# Fitting a minibinder to ribosomal protein eS24

This site on small ribosomal subunit protein eS24, from Thermoproteaceae, posed a mixed chemical problem. Leucines, isoleucines and a valine, which tend to avoid water, shared the surface with arginines, lysines and glutamates, whose charges are costly to bury.

Target sequence: MSAESFNIVHIRENKLLARRELLVEAVHQNASTPTRQSVREWVAKQLGIDISNVFVRRIKTEFGRGRSLAEVHVYNDSKIARVIEPLYILARNLGEEGKKLLEEAKKRRNERREKKKRKKK

The starting design, a 71-residue minibinder with two helices: GLTYDDELRFDRLYLRQKRRLVRLGSRLDREAEARGESERTPAAVKAIILRMLAAMREARQAVRAAVDASQ

Predicted structure:
Amino acid sequence: MSAESFNIVHIRENKLLARRELLVEAVHQNASTPTRQSVREWVAKQLGIDISNVFVRRIKTEFGRGRSLAEVHVYNDSKIARVIEPLYILARNLGEEGKKLLEEAKKRRNERREKKKRKKK
Amino acid sequence: GLTYDDELRFDRLYLRQKRRLVRLGSRLDREAEARGESERTPAAVKAIILRMLAAMREARQAVRAAVDASQ
Repeated sequence: MSAESFNIVHIRENKLLARRELLVEAVHQNASTPTRQSVREWVAKQLGIDISNVFVRRIKTEFGRGRSLAEVHVYNDSKIARVIEPLYILARNLGEEGKKLLEEAKKRRNERREKKKRKKK
Repeated sequence: GLTYDDELRFDRLYLRQKRRLVRLGSRLDREAEARGESERTPAAVKAIILRMLAAMREARQAVRAAVDASQ
């Protein structure tokens, strides 16, 4: 209930990638932009699905209108989402798990950089 | 043995091909929808695309493991 209302204005099924692609409108007169988490929670409730399958790609707000449009991907299985979605989308949507994924990627890059420095030895 | 340079080259290939395969999946789905075939997309085609993406991710992990074993 963080926005006055949410509405799904467009749904397209991408059967080959096993996901639904939604455009979600949020009306939030005189309130701040809805968070990714609030959009995810509403979509999961609306569709009767596990929130782990819901990924917000971007939220575009029309200031002065109190209206935002969210691009959302809903997967049939969260394991599929982890194969398809880029790291930055996983990181933005999965909370502590997303932070862990980013830190693991940073660690691997650092390992490569440190080993490269030492190979002249 | 495999090096971190080999891993980096594979990572670039992996990301490029993953992007292409995802774009192909989306394009084929849109084309089928435009022909009125969206409900008839064969389950086998979907399974193949998803299996290829999963296999590419597994191959990436295997390359990293081989690099670690060579250090």

Each trial made one mutation in the working design, meaning the best so far. Nothing was assayed; all structures and effects on binding were computed predictions.

## Trial 1: D29L

Leucine replaced the binder's D29, in helix 1, which salt-bridged target R12, lay against N14 and L16, and hydrogen-bonded to the K15 backbone. With D29L, the binder was predicted to hold the target far less firmly. No reliable pose emerged, plausibly because leucine could supply neither the charge nor the hydrogen bond.

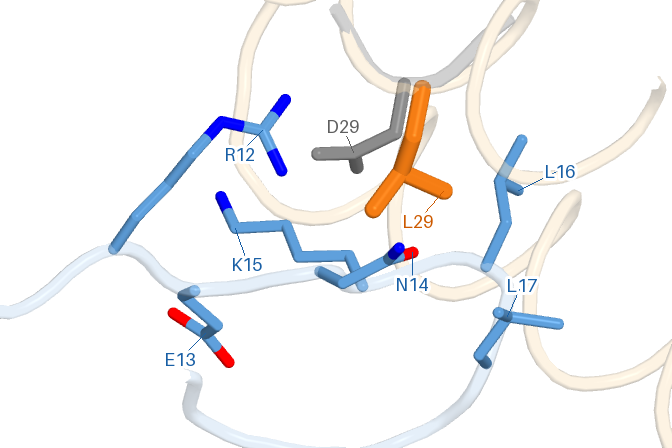
D29L overlaid on the earlier pose, with the old side chain gray, the new one orange and target R12 through L17 blue. Each close-up shows one of several predicted models, with close polar atoms joined by dashes; a bond that most other predictions lack is treated as absent in the text.

## Trial 2: E7D

The binder's E7, in helix 1, formed salt bridges with target R108 and R112. Shortening it to aspartate was classed as affinity-reducing in the predictions. The complex could not be placed with confidence. Since the charge was preserved, reach may have mattered, or aspartate's lower helix propensity.

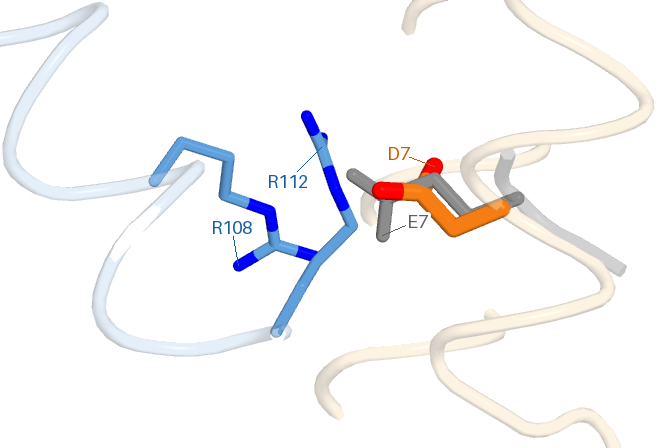
E7D overlaid on the earlier pose, beside target R108 and R112.

## Trial 3: E7K

Lysine reversed the charge of the same glutamate, opposite target R108 and R112. In the computational screen, E7K was predicted to weaken binding. No dependable pose was found, and attraction to the arginines had presumably become repulsion.

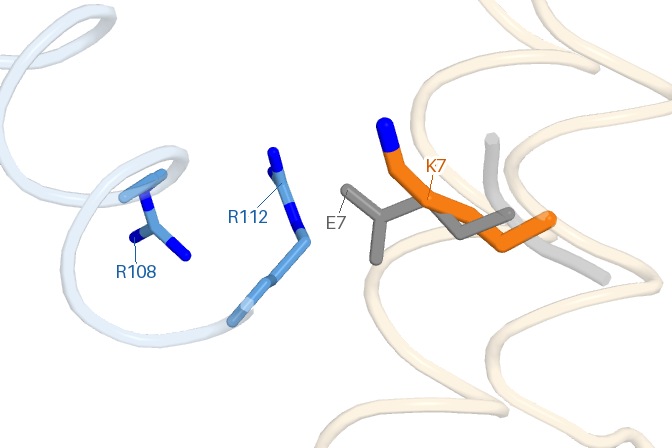
E7K with target R108 and R112.

## Trial 4: E7P

Proline next took the place of the arginine-paired E7. In modelled binding, E7P made the binder far inferior to the working design. Its placement was uncertain. Proline removed the charge and, lacking a backbone amide hydrogen, may also have disturbed helix 1.

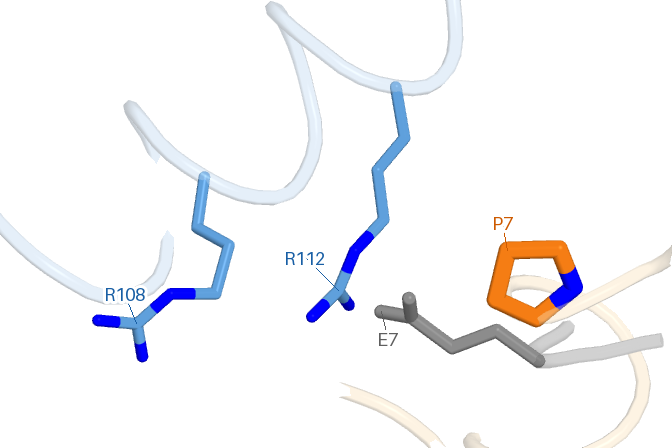
E7P near target R108 and R112.

## Trial 5: L53K

The binder's L53, in helix 2, only grazed target V83 and I84. With lysine there, the expected result was a much poorer binder. No convincing complex formed. Slight as the leucine's contact was, a charge may have been costly beside that hydrophobic patch, or may have upset the binder's own packing.

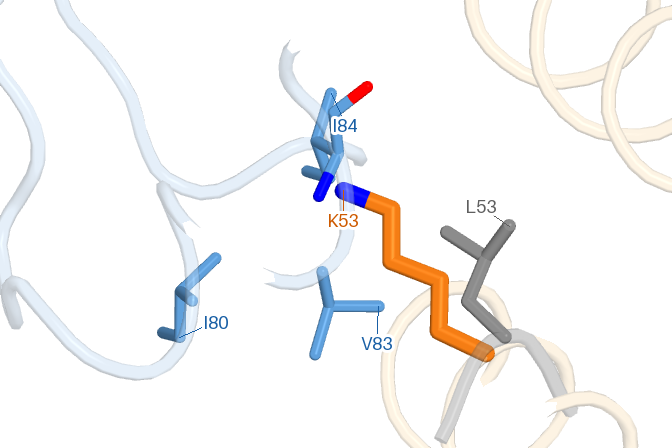
L53K overlaid on the earlier pose, with target I80, V83 and I84.

## Trial 6: Y4Q

Glutamine replaced the binder's Y4, which rested against target R112 and K115 from the start of helix 1. The change left predicted affinity about the same and was not kept. Q4 lay against the same residues, suggesting that the aromatic ring was dispensable.

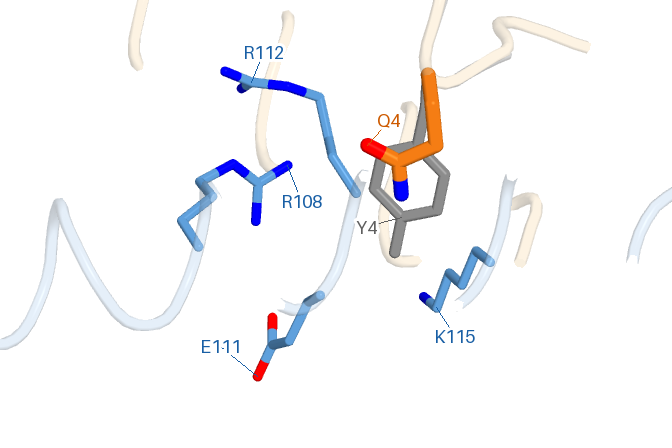
Y4Q with target R108, E111, R112 and K115.

## Trial 7: D11L

The binder's D11, in helix 1, formed a salt bridge with target R112. With leucine in its place, the modelled binder held the target much less firmly. It had no trustworthy pose, which hinted that R112 needed acidic company beyond E7.

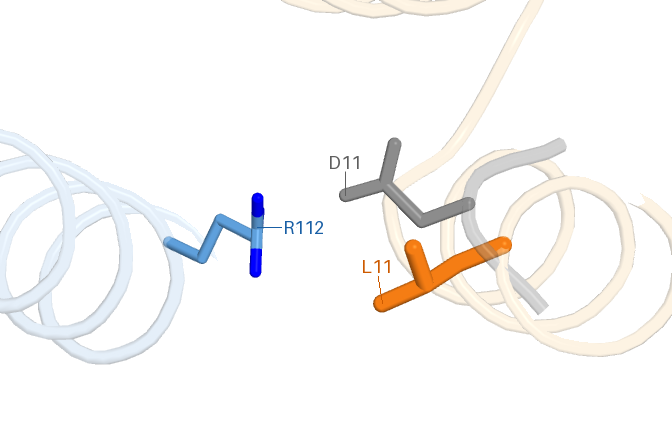
D11L beside target R112.

## Trial 8: E7F

Phenylalanine put a ring where the binder's E7 had paired with target R108 and R112. The prediction marked E7F as strongly affinity-reducing, and the pose was unresolved. Aromatic rings can stack against arginine, but that apparently could not replace the salt bridges.

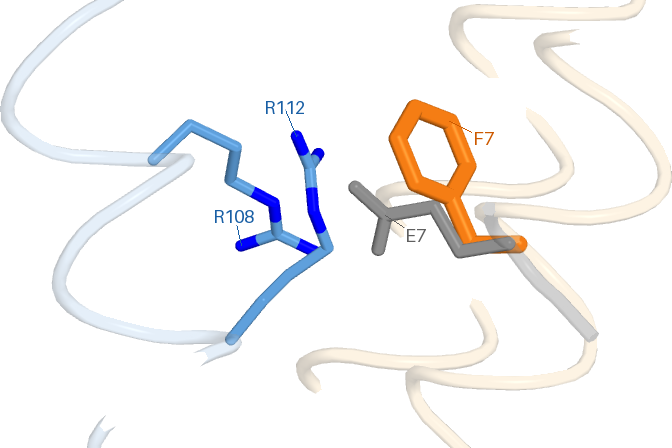
E7F overlaid on the earlier pose, near target R108 and R112.

## Trial 9: R57H

Histidine replaced the binder's R57, in helix 2, which brushed target R82 and V83. R57H was predicted to strengthen binding greatly, and it entered the working design.

H57 settled against target V83. Elsewhere, binder Y4 gained contact with target E111, the D29 backbone hydrogen-bonded to target R12, and S38 to target K15. Closer packing and less positive charge near R82 may both have helped.

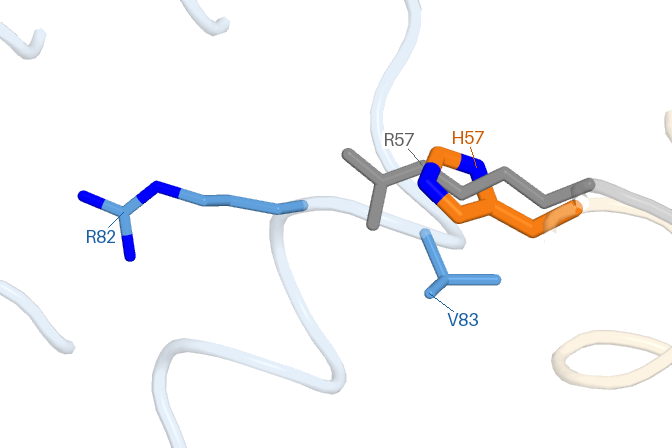
R57H with target R82 and V83.

## Trial 10: D29Y

Tyrosine replaced the binder's D29, which engaged target R12, N14, L16 and the K15 backbone. In predicted binding, D29Y made the binder inferior to the working design.

Y29 leaned only on target K15. Binder E33 switched its salt bridge from target R12 to K15, while binder V22 and R30 lost contact with I84 and R12, respectively. As with leucine, the likely cost was losing a compact acid that tied this region together.

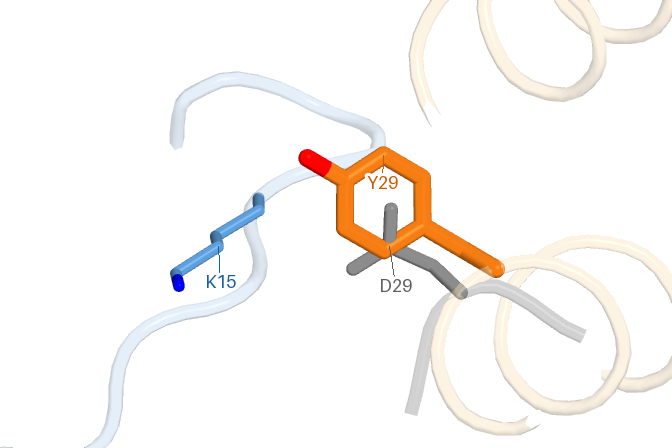
D29Y beside target K15, with the old binder overlaid on the new pose.

## Trial 11: E7Y

Tyrosine was also tried at the binder's E7, still bridged to target R108 and R112. The computed outcome was a far poorer binder, with no reliable pose. Like the other replacements here, it suggested a need for glutamate's combination of charge and length.

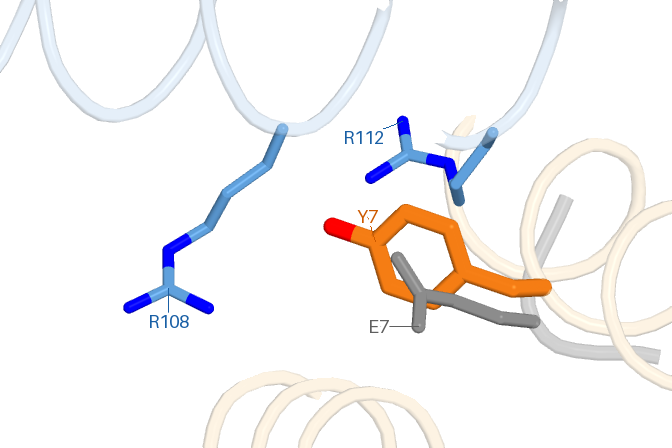
E7Y with target R108 and R112.

## Trial 12: R51S

Serine replaced the binder's R51, in helix 2, which had no lasting contact with the target. The change did not appreciably alter predicted affinity and was set aside. S51 made no steady contact either, probably explaining the indifference. Binder V45 gained contact with target L16, while D29 lost its backbone hydrogen bond to target R12.

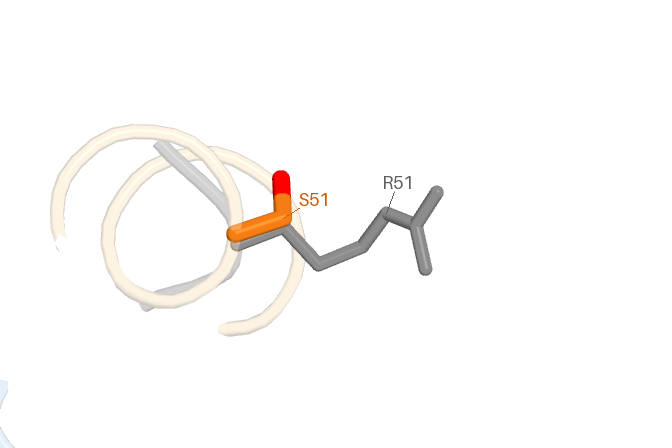
R51S, with no target residue close enough to draw.

## Trial 13: L8D

The binder's L8, in helix 1, skimmed target R112. With aspartate there, the binder was expected to hold the target about as firmly, so leucine stayed.

D8 lay against target R112 and salt-bridged both it and K116, and binder E7 gained packing on R112. However, binder Y4 lost target E111, and S38 lost its hydrogen bond to K15. Those losses, or the cost of stripping water from charges, may have cancelled the gains.

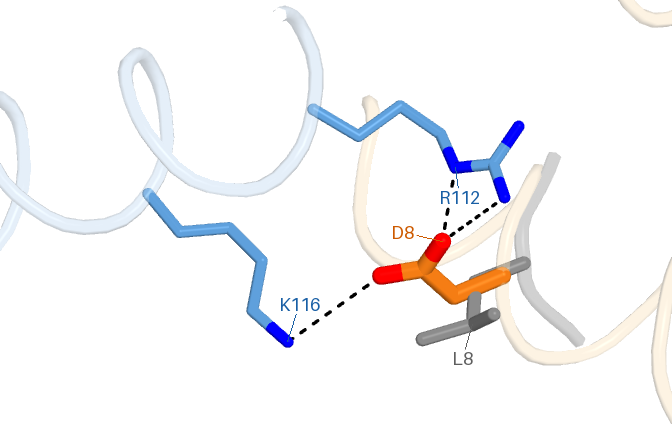
L8D with target R112 and K116.

## Trial 14: L50F

Phenylalanine replaced the binder's L50, in helix 2, which sat against target L17 and I80. L50F came out as affinity-reducing in the calculation. The ring kept those neighbours and added L16 and A18, but hydrogen bonds from the binder's D29 backbone to target R12 and from S38 to K15 disappeared. Its bulk may have shifted the fit.

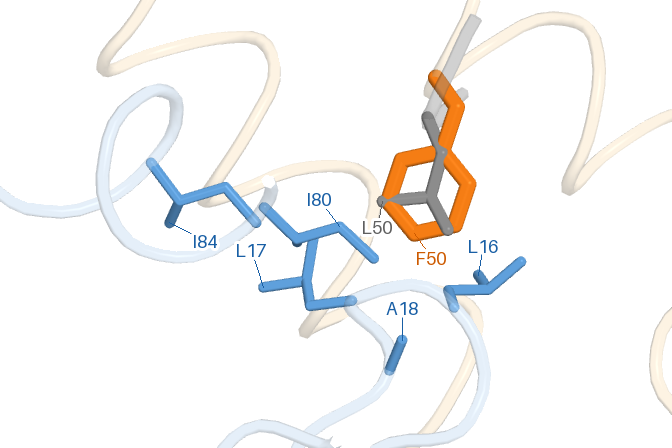
L50F among target L16, L17, A18, I80 and I84.

## Trial 15: D68W

Late in helix 2, the binder's D68 salt-bridged target R108 while sitting near the like-charged E111. Changing it to tryptophan was predicted to weaken binding sharply. W68 scarcely reached either residue, so the salt bridge had probably been worth more than any relief from repulsion.

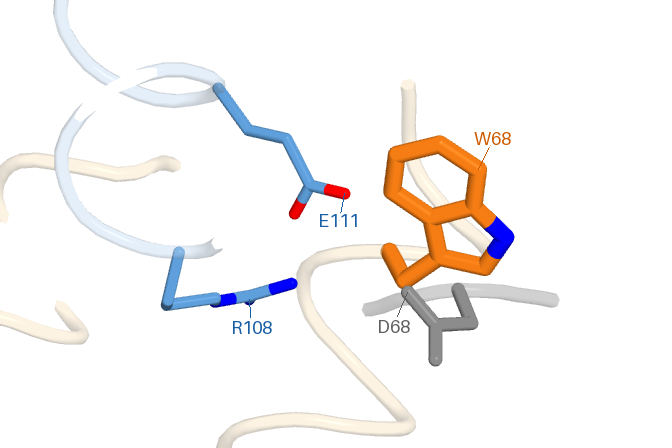
D68W with target R108 and E111.

## Trial 16: A54F

Phenylalanine replaced the binder's A54, in helix 2, which just reached target V83. In modelled binding, A54F made the binder superior to the working design, and it was carried forward. F54 rested on target I80 and V83, presumably covering hydrophobic surface that alanine had left exposed.

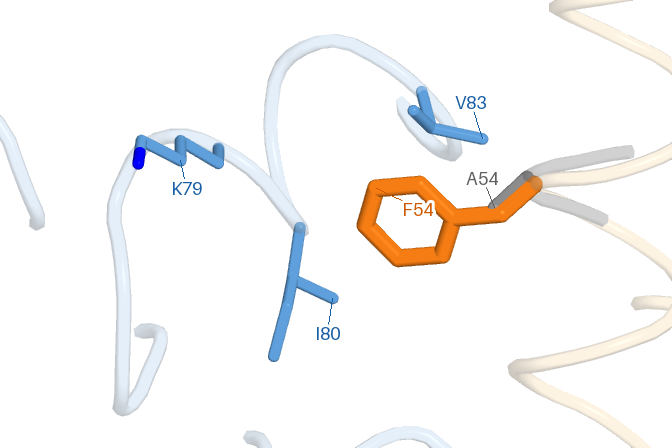
A54F with target K79, I80 and V83.

## Trial 17: P42V

The binder's P42, early in helix 2, made no persistent target contact. Valine there gave what was predicted to be a better binder, and it joined the working design.

V42 pressed against target K15. Binder V45 and I49 gained contact with target L16, and D29 hydrogen-bonded to that residue's backbone. Binder K18 lost its contacts with target I84, and S38 its bond to K15. A snugger fit around the target loop apparently outweighed those losses.

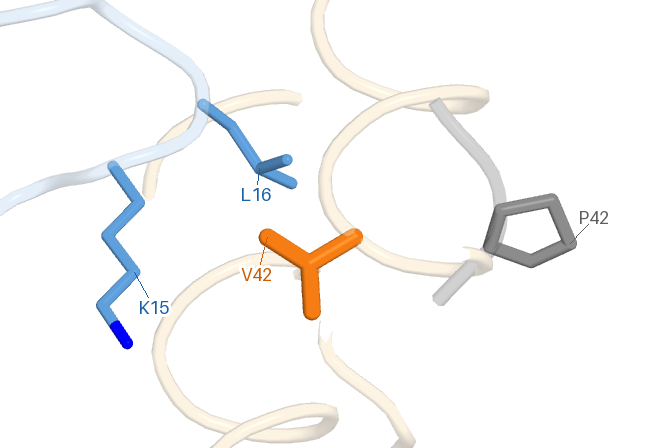
P42V with target K15 and L16, the old binder overlaid on the new pose.

## Trial 18: K46I

Isoleucine replaced the binder's K46, in helix 2, which lay against target L16. The change greatly decreased predicted affinity. I46 still touched L16 and added K15, so the contacts did not explain the drop.

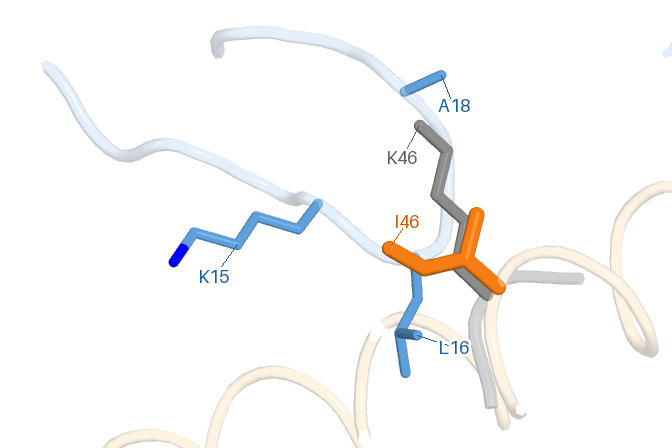
K46I with target K15, L16 and A18.

## What this target wants from a binder

The best design combined R57H, A54F and P42V, and was predicted to bind far better than the start, in a confidently modelled pose.

Final sequence: GLTYDDELRFDRLYLRQKRRLVRLGSRLDREAEARGESERTVAAVKAIILRMLFAMHEARQAVRAAVDASQ

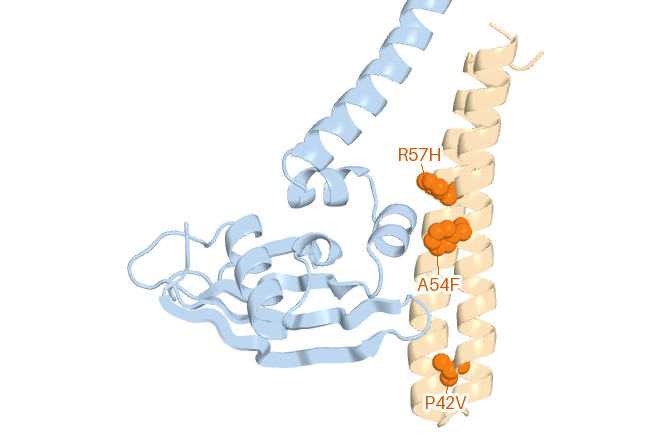
The final complex, with the target pale blue, the binder pale orange and the side chains from P42V, A54F and R57H as orange spheres.

The predictions favored acids opposite the target's arginines: glutamate at binder position 7 for R108 and R112, aspartate at 68 for R108, and aspartate at 29 for R12 and the nearby loop backbone. Binder D11 also appeared worth keeping, although its initial salt bridge was not among the final contacts.

They also favored close, largely nonpolar packing along helix 2. Binder V42, V45 and I49 covered target K15 and L16, while binder L50, L53, F54 and H57 covered target I80, V83 and I84. Phenylalanine suited position 54, but leucine was preferred at 50. Positions 4, 8 and 51 tolerated the mutations tried, without predicted gain even from added salt bridges.

The changes to avoid, by these predictions, were replacing the acids at 7, 11, 29 or 68, putting lysine at 53 beside the hydrophobic patch, and exchanging the binder's K46 for isoleucine.